# Designing an antibody Fv against a Bacteroidota DUF1311 protein

The target is a DUF1311 domain-containing protein from Bacteroidota. The site is a helical surface where acidic side chains lie beside a patch of small and branched hydrophobic ones.

Target sequence: MKKNLLTVLLLLLSVGITQAQTREKAQTQDAETKEAINAFKTVDAELNAVFSKILTQYKSDTEFIKNVKEAQELWLKFRAAEVKAKFPDRTPGTYASGHTICVNDYLTELTVSRIVTLKIWLNGTYEGDICSGSVKIN

Starting Fv: VH: EVQLVESGGGLVQPGGSLRLSCAASGYTFGSRWMHWVRQAPGKGLEWIGEIDRSDGSTNYADSVKGRFTISADTSKNTAYLQMNSLRAEDTAVYYCARRDRIDPLGYWGQGTLVTVSS VL: DIQMTQSPSSLSASVGDRVTITCRASQSVNIKLHWYQQKPGKAPKLLIKYIVILQSGVPSRFSGSRSGTDFTLTISSLQPEDFATYYCQQSYSTPWTFGQGTKVEIK

All structures and outcomes here are computed predictions, with no experimental check. HC and LC mark the binder's heavy and light chains, and numbering is sequential along each chain.

Initially, the HC reaches target E32, E35 and D105, while the LC covers target V112, I115 and V116. Each variant is compared with the parent, meaning the best design so far.

## The HC loops and the edge of LC CDR2

HC I102->K replaces a CDR3 isoleucine resting against target T108 and E109. Under this variant, interaction with the target is predicted to be disfavoured. The model cannot place the binder reliably, so a loss of nonpolar packing is only a guess. The isoleucine stays.

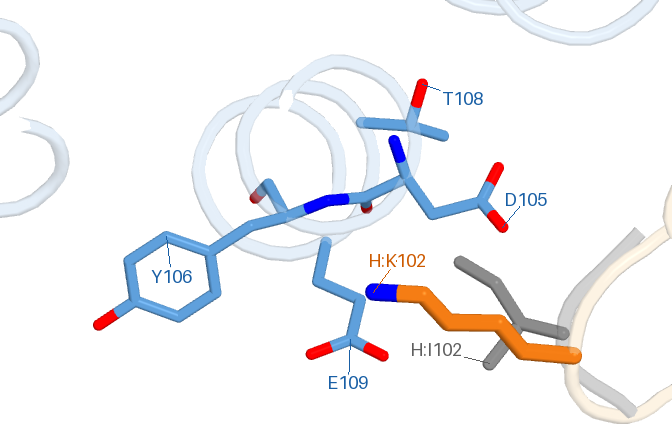
HC I102->K is overlaid on the parent's pose near target D105, Y106, T108 and E109, with the old side chain gray, the new one orange and target residues blue. Throughout, dashed lines are the polar contacts of just the one model drawn; the discussion ignores those that don't recur across predictions.

HC S31->D changes a CDR1 serine that only grazes target E32. We'd expect binding to be weaker than the parent's. The aspartate finds no lasting partner, although LC K32 gains a salt bridge to target E109. An added negative charge near a glutamate is probably unwelcome, and the serine is kept.

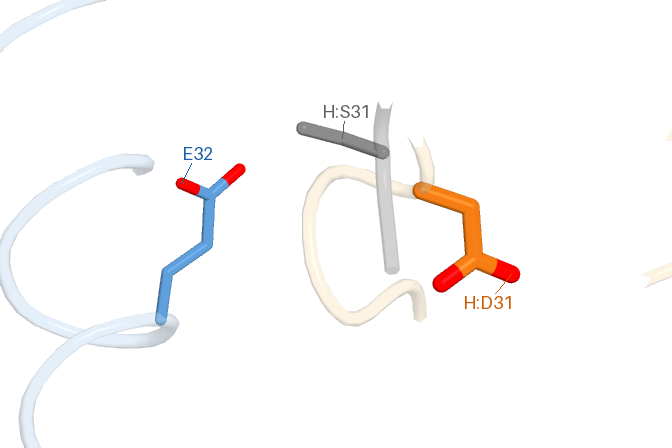
HC S31->D is shown beside target E32.

HC G30->T/LC Y50->W alters a CDR1 glycine that brushes target E32 and a CDR2 tyrosine lying on target V112. Against the parent, the pair is predicted to make a better binder, and both substitutions carry forward. HC T30 meets target A31, E32 and E35, hydrogen bonding to the last, while LC W50 spans target T108 and V112. LC I51 also picks up target V116. The added hydroxyl and the broader ring could each help, but their shares cannot be separated.

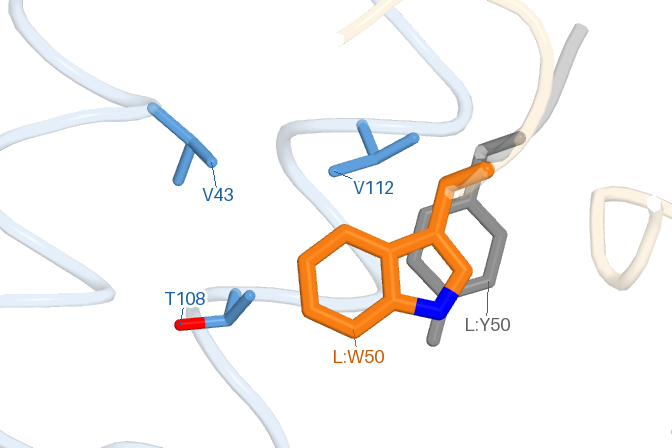
LC Y50->W is shown with target V43, T108 and V112.

HC D100->S replaces a CDR3 aspartate with no consistent target contact. Affinity is estimated to be higher than the parent's, so this becomes the new parent. The serine hydrogen bonds to target E35, suggesting that a small neutral donor suits this acidic neighbourhood better than a carboxylate. Elsewhere, HC R32 forms a salt bridge with target E32 and LC W50 reaches target A39 and V43, while HC I102 leaves target D105 and T108.

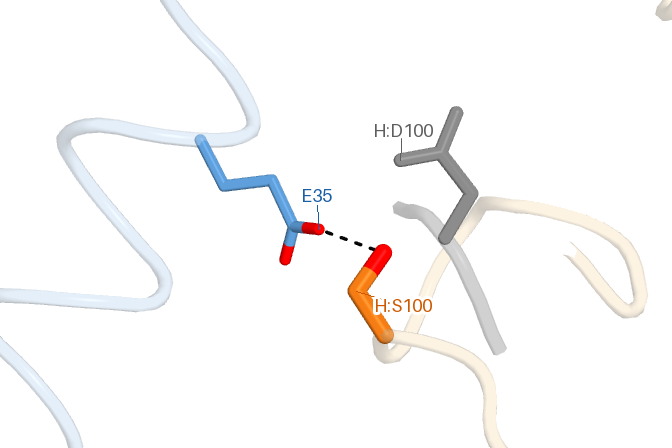
HC D100->S is shown at target E35, with the old binder overlaid on the new pose.

## The hydrophobic patch and its neighbours

LC V52->S changes a CDR2 valine sitting against target I115. In predicted binding, this makes the Fv far inferior to the parent. The serine has a backbone hydrogen bond with target K119, but the I115 packing is gone. LC G64 loses its own bond to target K119, and LC W50 loses target A39. The valine, which stays, probably helps seat the whole loop.

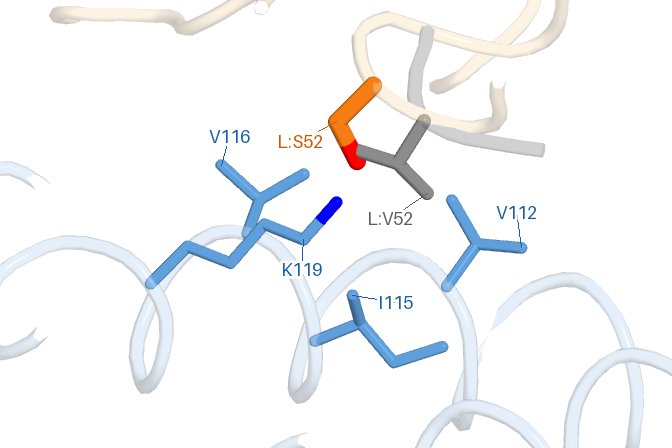
LC V52->S is shown among target V112, I115, V116 and K119.

HC S100->D/LC I31->L replaces the serine bonded to target E35 and a CDR1 isoleucine touching target E109 and V112. Interaction is predicted to be strongly disfavoured, and neither is kept. The aspartate holds no partner, the leucine shifts to target V112 and S113, and HC R32 loses its salt bridge. Undoing the earlier serine gain likely explains part of the drop, though the leucine's share is unknown.

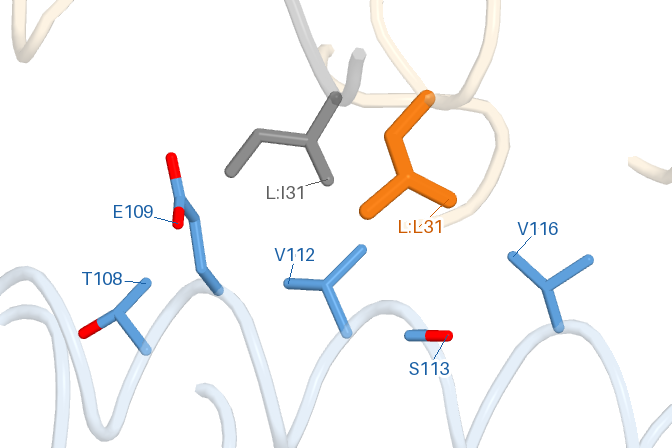
LC I31->L is shown with target T108, E109, V112, S113 and V116.

## Charged residues facing the acidic patch

HC R32->N/HC R101->K replaces arginines in CDR1 and CDR3 that form salt bridges with target E32 and D105, respectively. We'd expect weaker binding than the parent's, so both arginines stay. The asparagine merely skims target T28. The lysine touches target E32 and I101 and has a backbone hydrogen bond with target E35, but neither bridge survives. Keeping a positive charge apparently does not guarantee keeping the pairing.

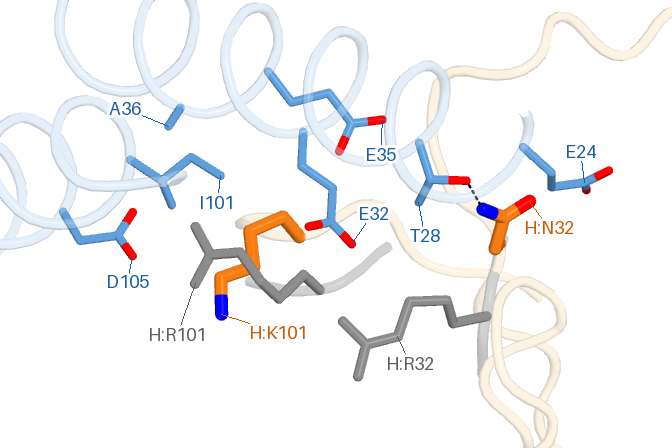
HC R32->N/HC R101->K is shown near target T28, E32, E35, I101 and D105.

HC R101->L changes just the arginine that lies along target E32 and pairs with target D105. This is predicted to leave a poorer binder than the parent and is dropped. Leucine contacts target E32 and I101 but cannot pair with a carboxylate. Together with the lysine variant, this suggests that arginine's reach and forked, charged tip matter here.

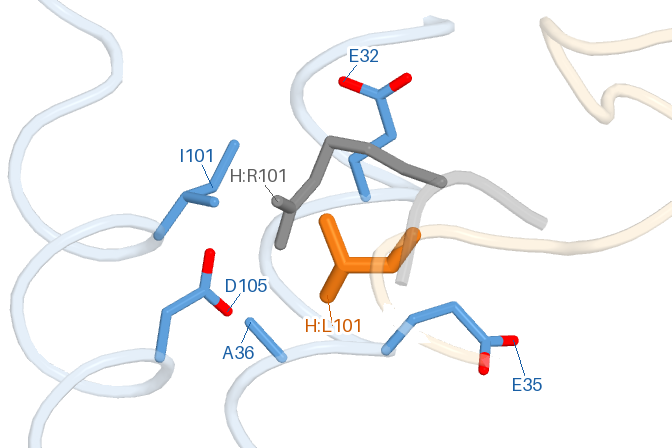
HC R101->L is shown with target E32, E35, A36, I101 and D105.

HC D103->R/LC I31->L replaces a CDR3 aspartate close to the like-charged target E35, plus the isoleucine on target E109 and V112. Affinity is estimated to be lower than the parent's, and the pair is discarded. The arginine does form a salt bridge with target E35, and the leucine again meets target V112 and S113. However, the binder shifts, pulling LC I51 off target V116 and LC V52 off target I115. That lost packing may outweigh the improved charge pairing.

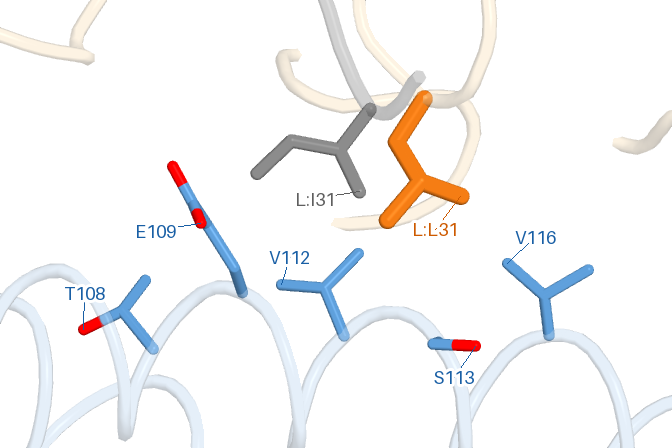
LC I31->L is shown against target E109, V112 and S113 and their neighbours.

## The LC loops across the helices

LC I31->N/LC W50->Y changes the isoleucine on target E109 and V112 and the tryptophan covering target A39, V43 and T108. In modelled binding, the variant is far inferior to the parent, which stands. The asparagine hydrogen bonds to target S113 and touches target V116, while the tyrosine settles on target V112 in a shifted pose. The smaller ring plausibly cannot span the same surface, although the polar asparagine may also contribute.

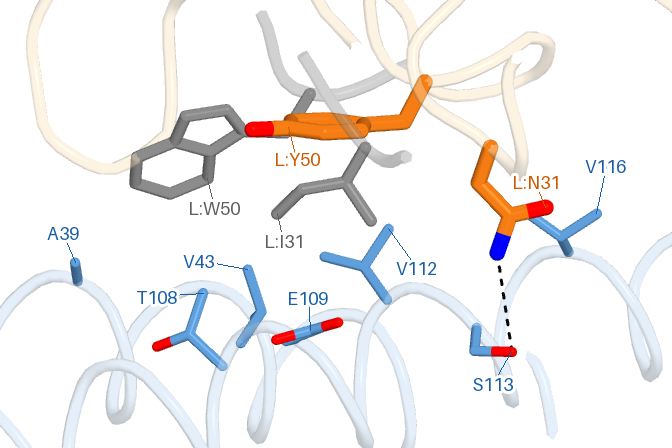
LC I31->N/LC W50->Y is shown with target A39, V43, T108, E109, V112, S113 and V116.

HC T30->G/LC W50->Y restores two starting residues. In the parent, the threonine no longer has a stable contact, while the tryptophan covers target A39, V43 and T108. Interaction is predicted to be heavily disfavoured, so neither reversion is kept. The glycine grazes target T28 and E32, the tyrosine returns to target V112, and the binder moves, breaking the HC R32 salt bridge. The contacts point toward tryptophan loss, but glycine could also loosen its loop.

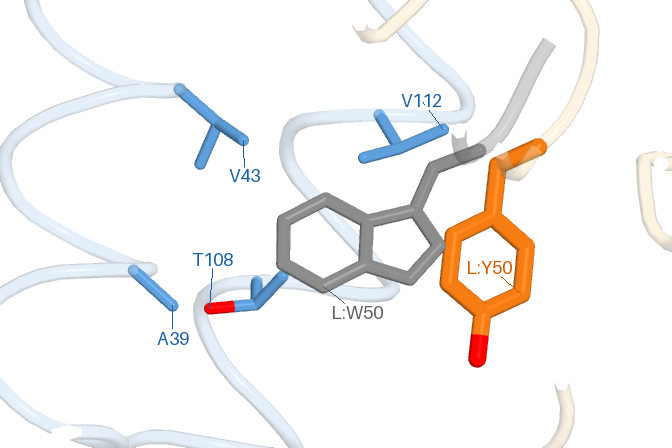
LC W50->Y is shown with target A39, V43, T108 and V112.

LC I51->Y enlarges a CDR2 residue resting on target V116. We'd expect binding to be much weaker than the parent's. The tyrosine still touches target V116, but the pose changes: LC W50 loses target A39 and V43, and LC I31 loses target V112. The ring seems too bulky to fit without displacing its neighbours, and isoleucine is retained.

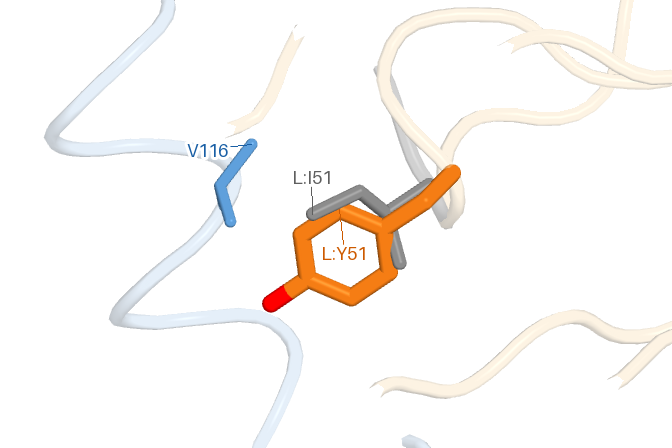
LC I51->Y is shown at target V116, with the old binder overlaid on the new pose.

LC I31->V/LC V52->A trims the isoleucine on target E109 and V112 and the valine on target I115. Against the parent, this is predicted to give a much poorer binder, and both are dropped. The new valine contacts target V112 and S113, while the alanine has only a backbone hydrogen bond with target K119. LC W50 also loses target A39 and V43. The resemblance to LC V52->S suggests that this position needs nonpolar bulk, though both substitutions may contribute.

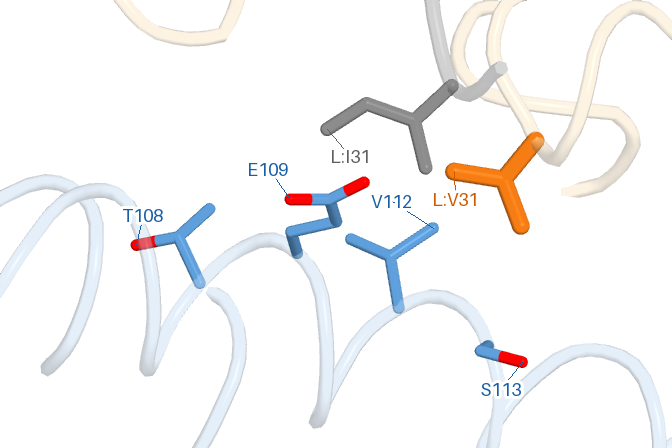
LC I31->V is shown with target T108, E109, V112 and S113.

## HC CDR1 and its partners across the interface

HC R32->N, now alone, replaces the arginine paired with target E32. Affinity is estimated to be lower than the parent's. The asparagine makes only glancing contact with target T28 and E32, and LC G64 loses its bond to target K119. A shorter, neutral side chain probably cannot make up for the salt bridge, so arginine stays.

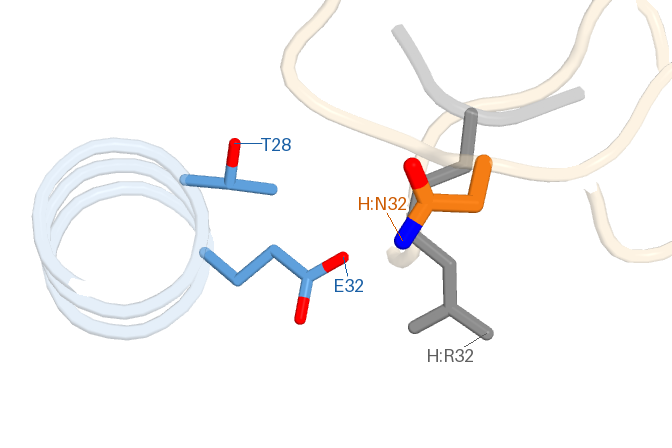
HC R32->N is shown near target T28 and E32.

HC R32->I/HC S100->R replaces that same partner of target E32 and the serine bonded to target E35. In predicted binding, the variant is inferior to the parent and is set aside. The isoleucine finds no steady partner, while the new arginine forms a salt bridge with target E35 and HC S31 hydrogen bonds to target E32. These gains apparently do not repay the loss of the original arrangement.

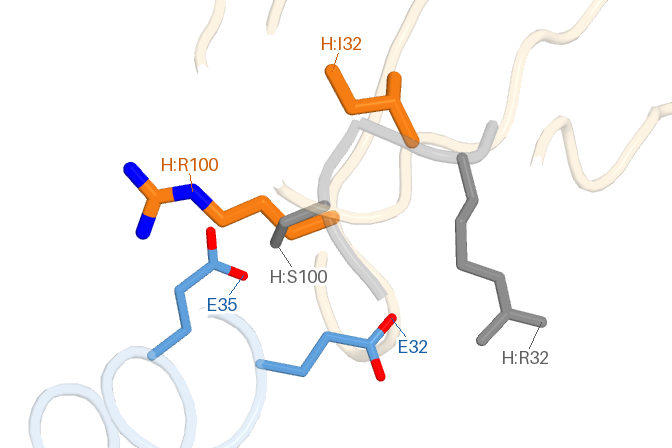
HC R32->I/HC S100->R is shown with target E32 and E35.

HC R32->N/LC W50->M changes the arginine at target E32 and the tryptophan over target A39, V43 and T108. Interaction is predicted to be strongly disfavoured, and the parent stands. The asparagine makes no lasting contact, and the methionine lies on target V112 as tyrosine does. The binder shifts, with LC V52 leaving target I115 and LC I53 leaving target E46. Hydrophobicity alone may not replace a broad ring, although the missing arginine probably costs something too.

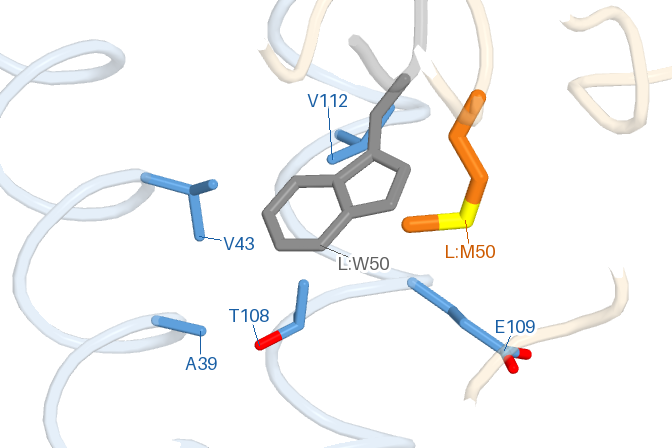
LC W50->M is shown with target A39, V43, T108, E109 and V112.

## The whole interface

The best design is HC G30->T/HC D100->S/LC Y50->W. It is predicted to bind far better than the starting Fv, with a confidently modelled interface.

Final Fv: VH: EVQLVESGGGLVQPGGSLRLSCAASGYTFTSRWMHWVRQAPGKGLEWIGEIDRSDGSTNYADSVKGRFTISADTSKNTAYLQMNSLRAEDTAVYYCARRSRIDPLGYWGQGTLVTVSS VL: DIQMTQSPSSLSASVGDRVTITCRASQSVNIKLHWYQQKPGKAPKLLIKWIVILQSGVPSRFSGSRSGTDFTLTISSLQPEDFATYYCQQSYSTPWTFGQGTKVEIK

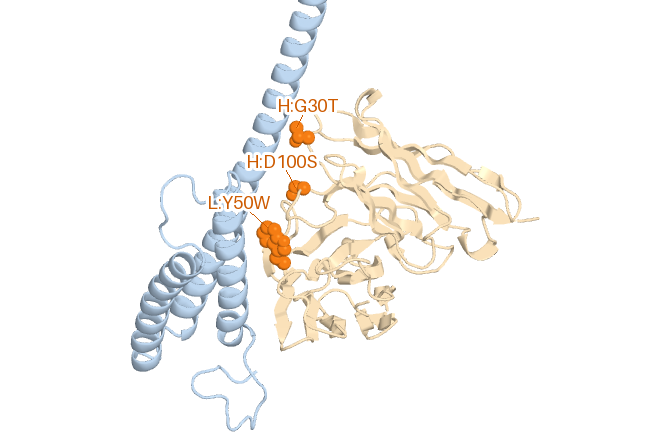
The final complex is shown with the target pale blue, the binder pale orange and side chains that differ from the start as orange spheres.

On the acidic patch, the predictions favour arginines at HC 32 and HC 101, pairing with target E32 and D105, and a small neutral hydrogen bond donor at HC 100 for target E35. They disfavour aspartate at HC 31 or HC 100. Extra positive charge is no general remedy, since the variants adding it at HC 102 or HC 103 both fall behind.

On the hydrophobic patch, they favour a broad tryptophan at LC 50 across target A39, V43 and T108. Around it they prefer branched nonpolar residues: LC I31 on target E109 and V112, LC I51 on target V116, and LC V52 on target I115. The evidence for LC 31 and LC 50 comes only from paired substitutions, as does that for HC T30, which ends without a steady contact.

Every large predicted loss involves a substitution in this LC cluster. The predictions therefore argue against shrinking LC 50, putting a bulky ring at LC 51, or making LC 52 small or polar.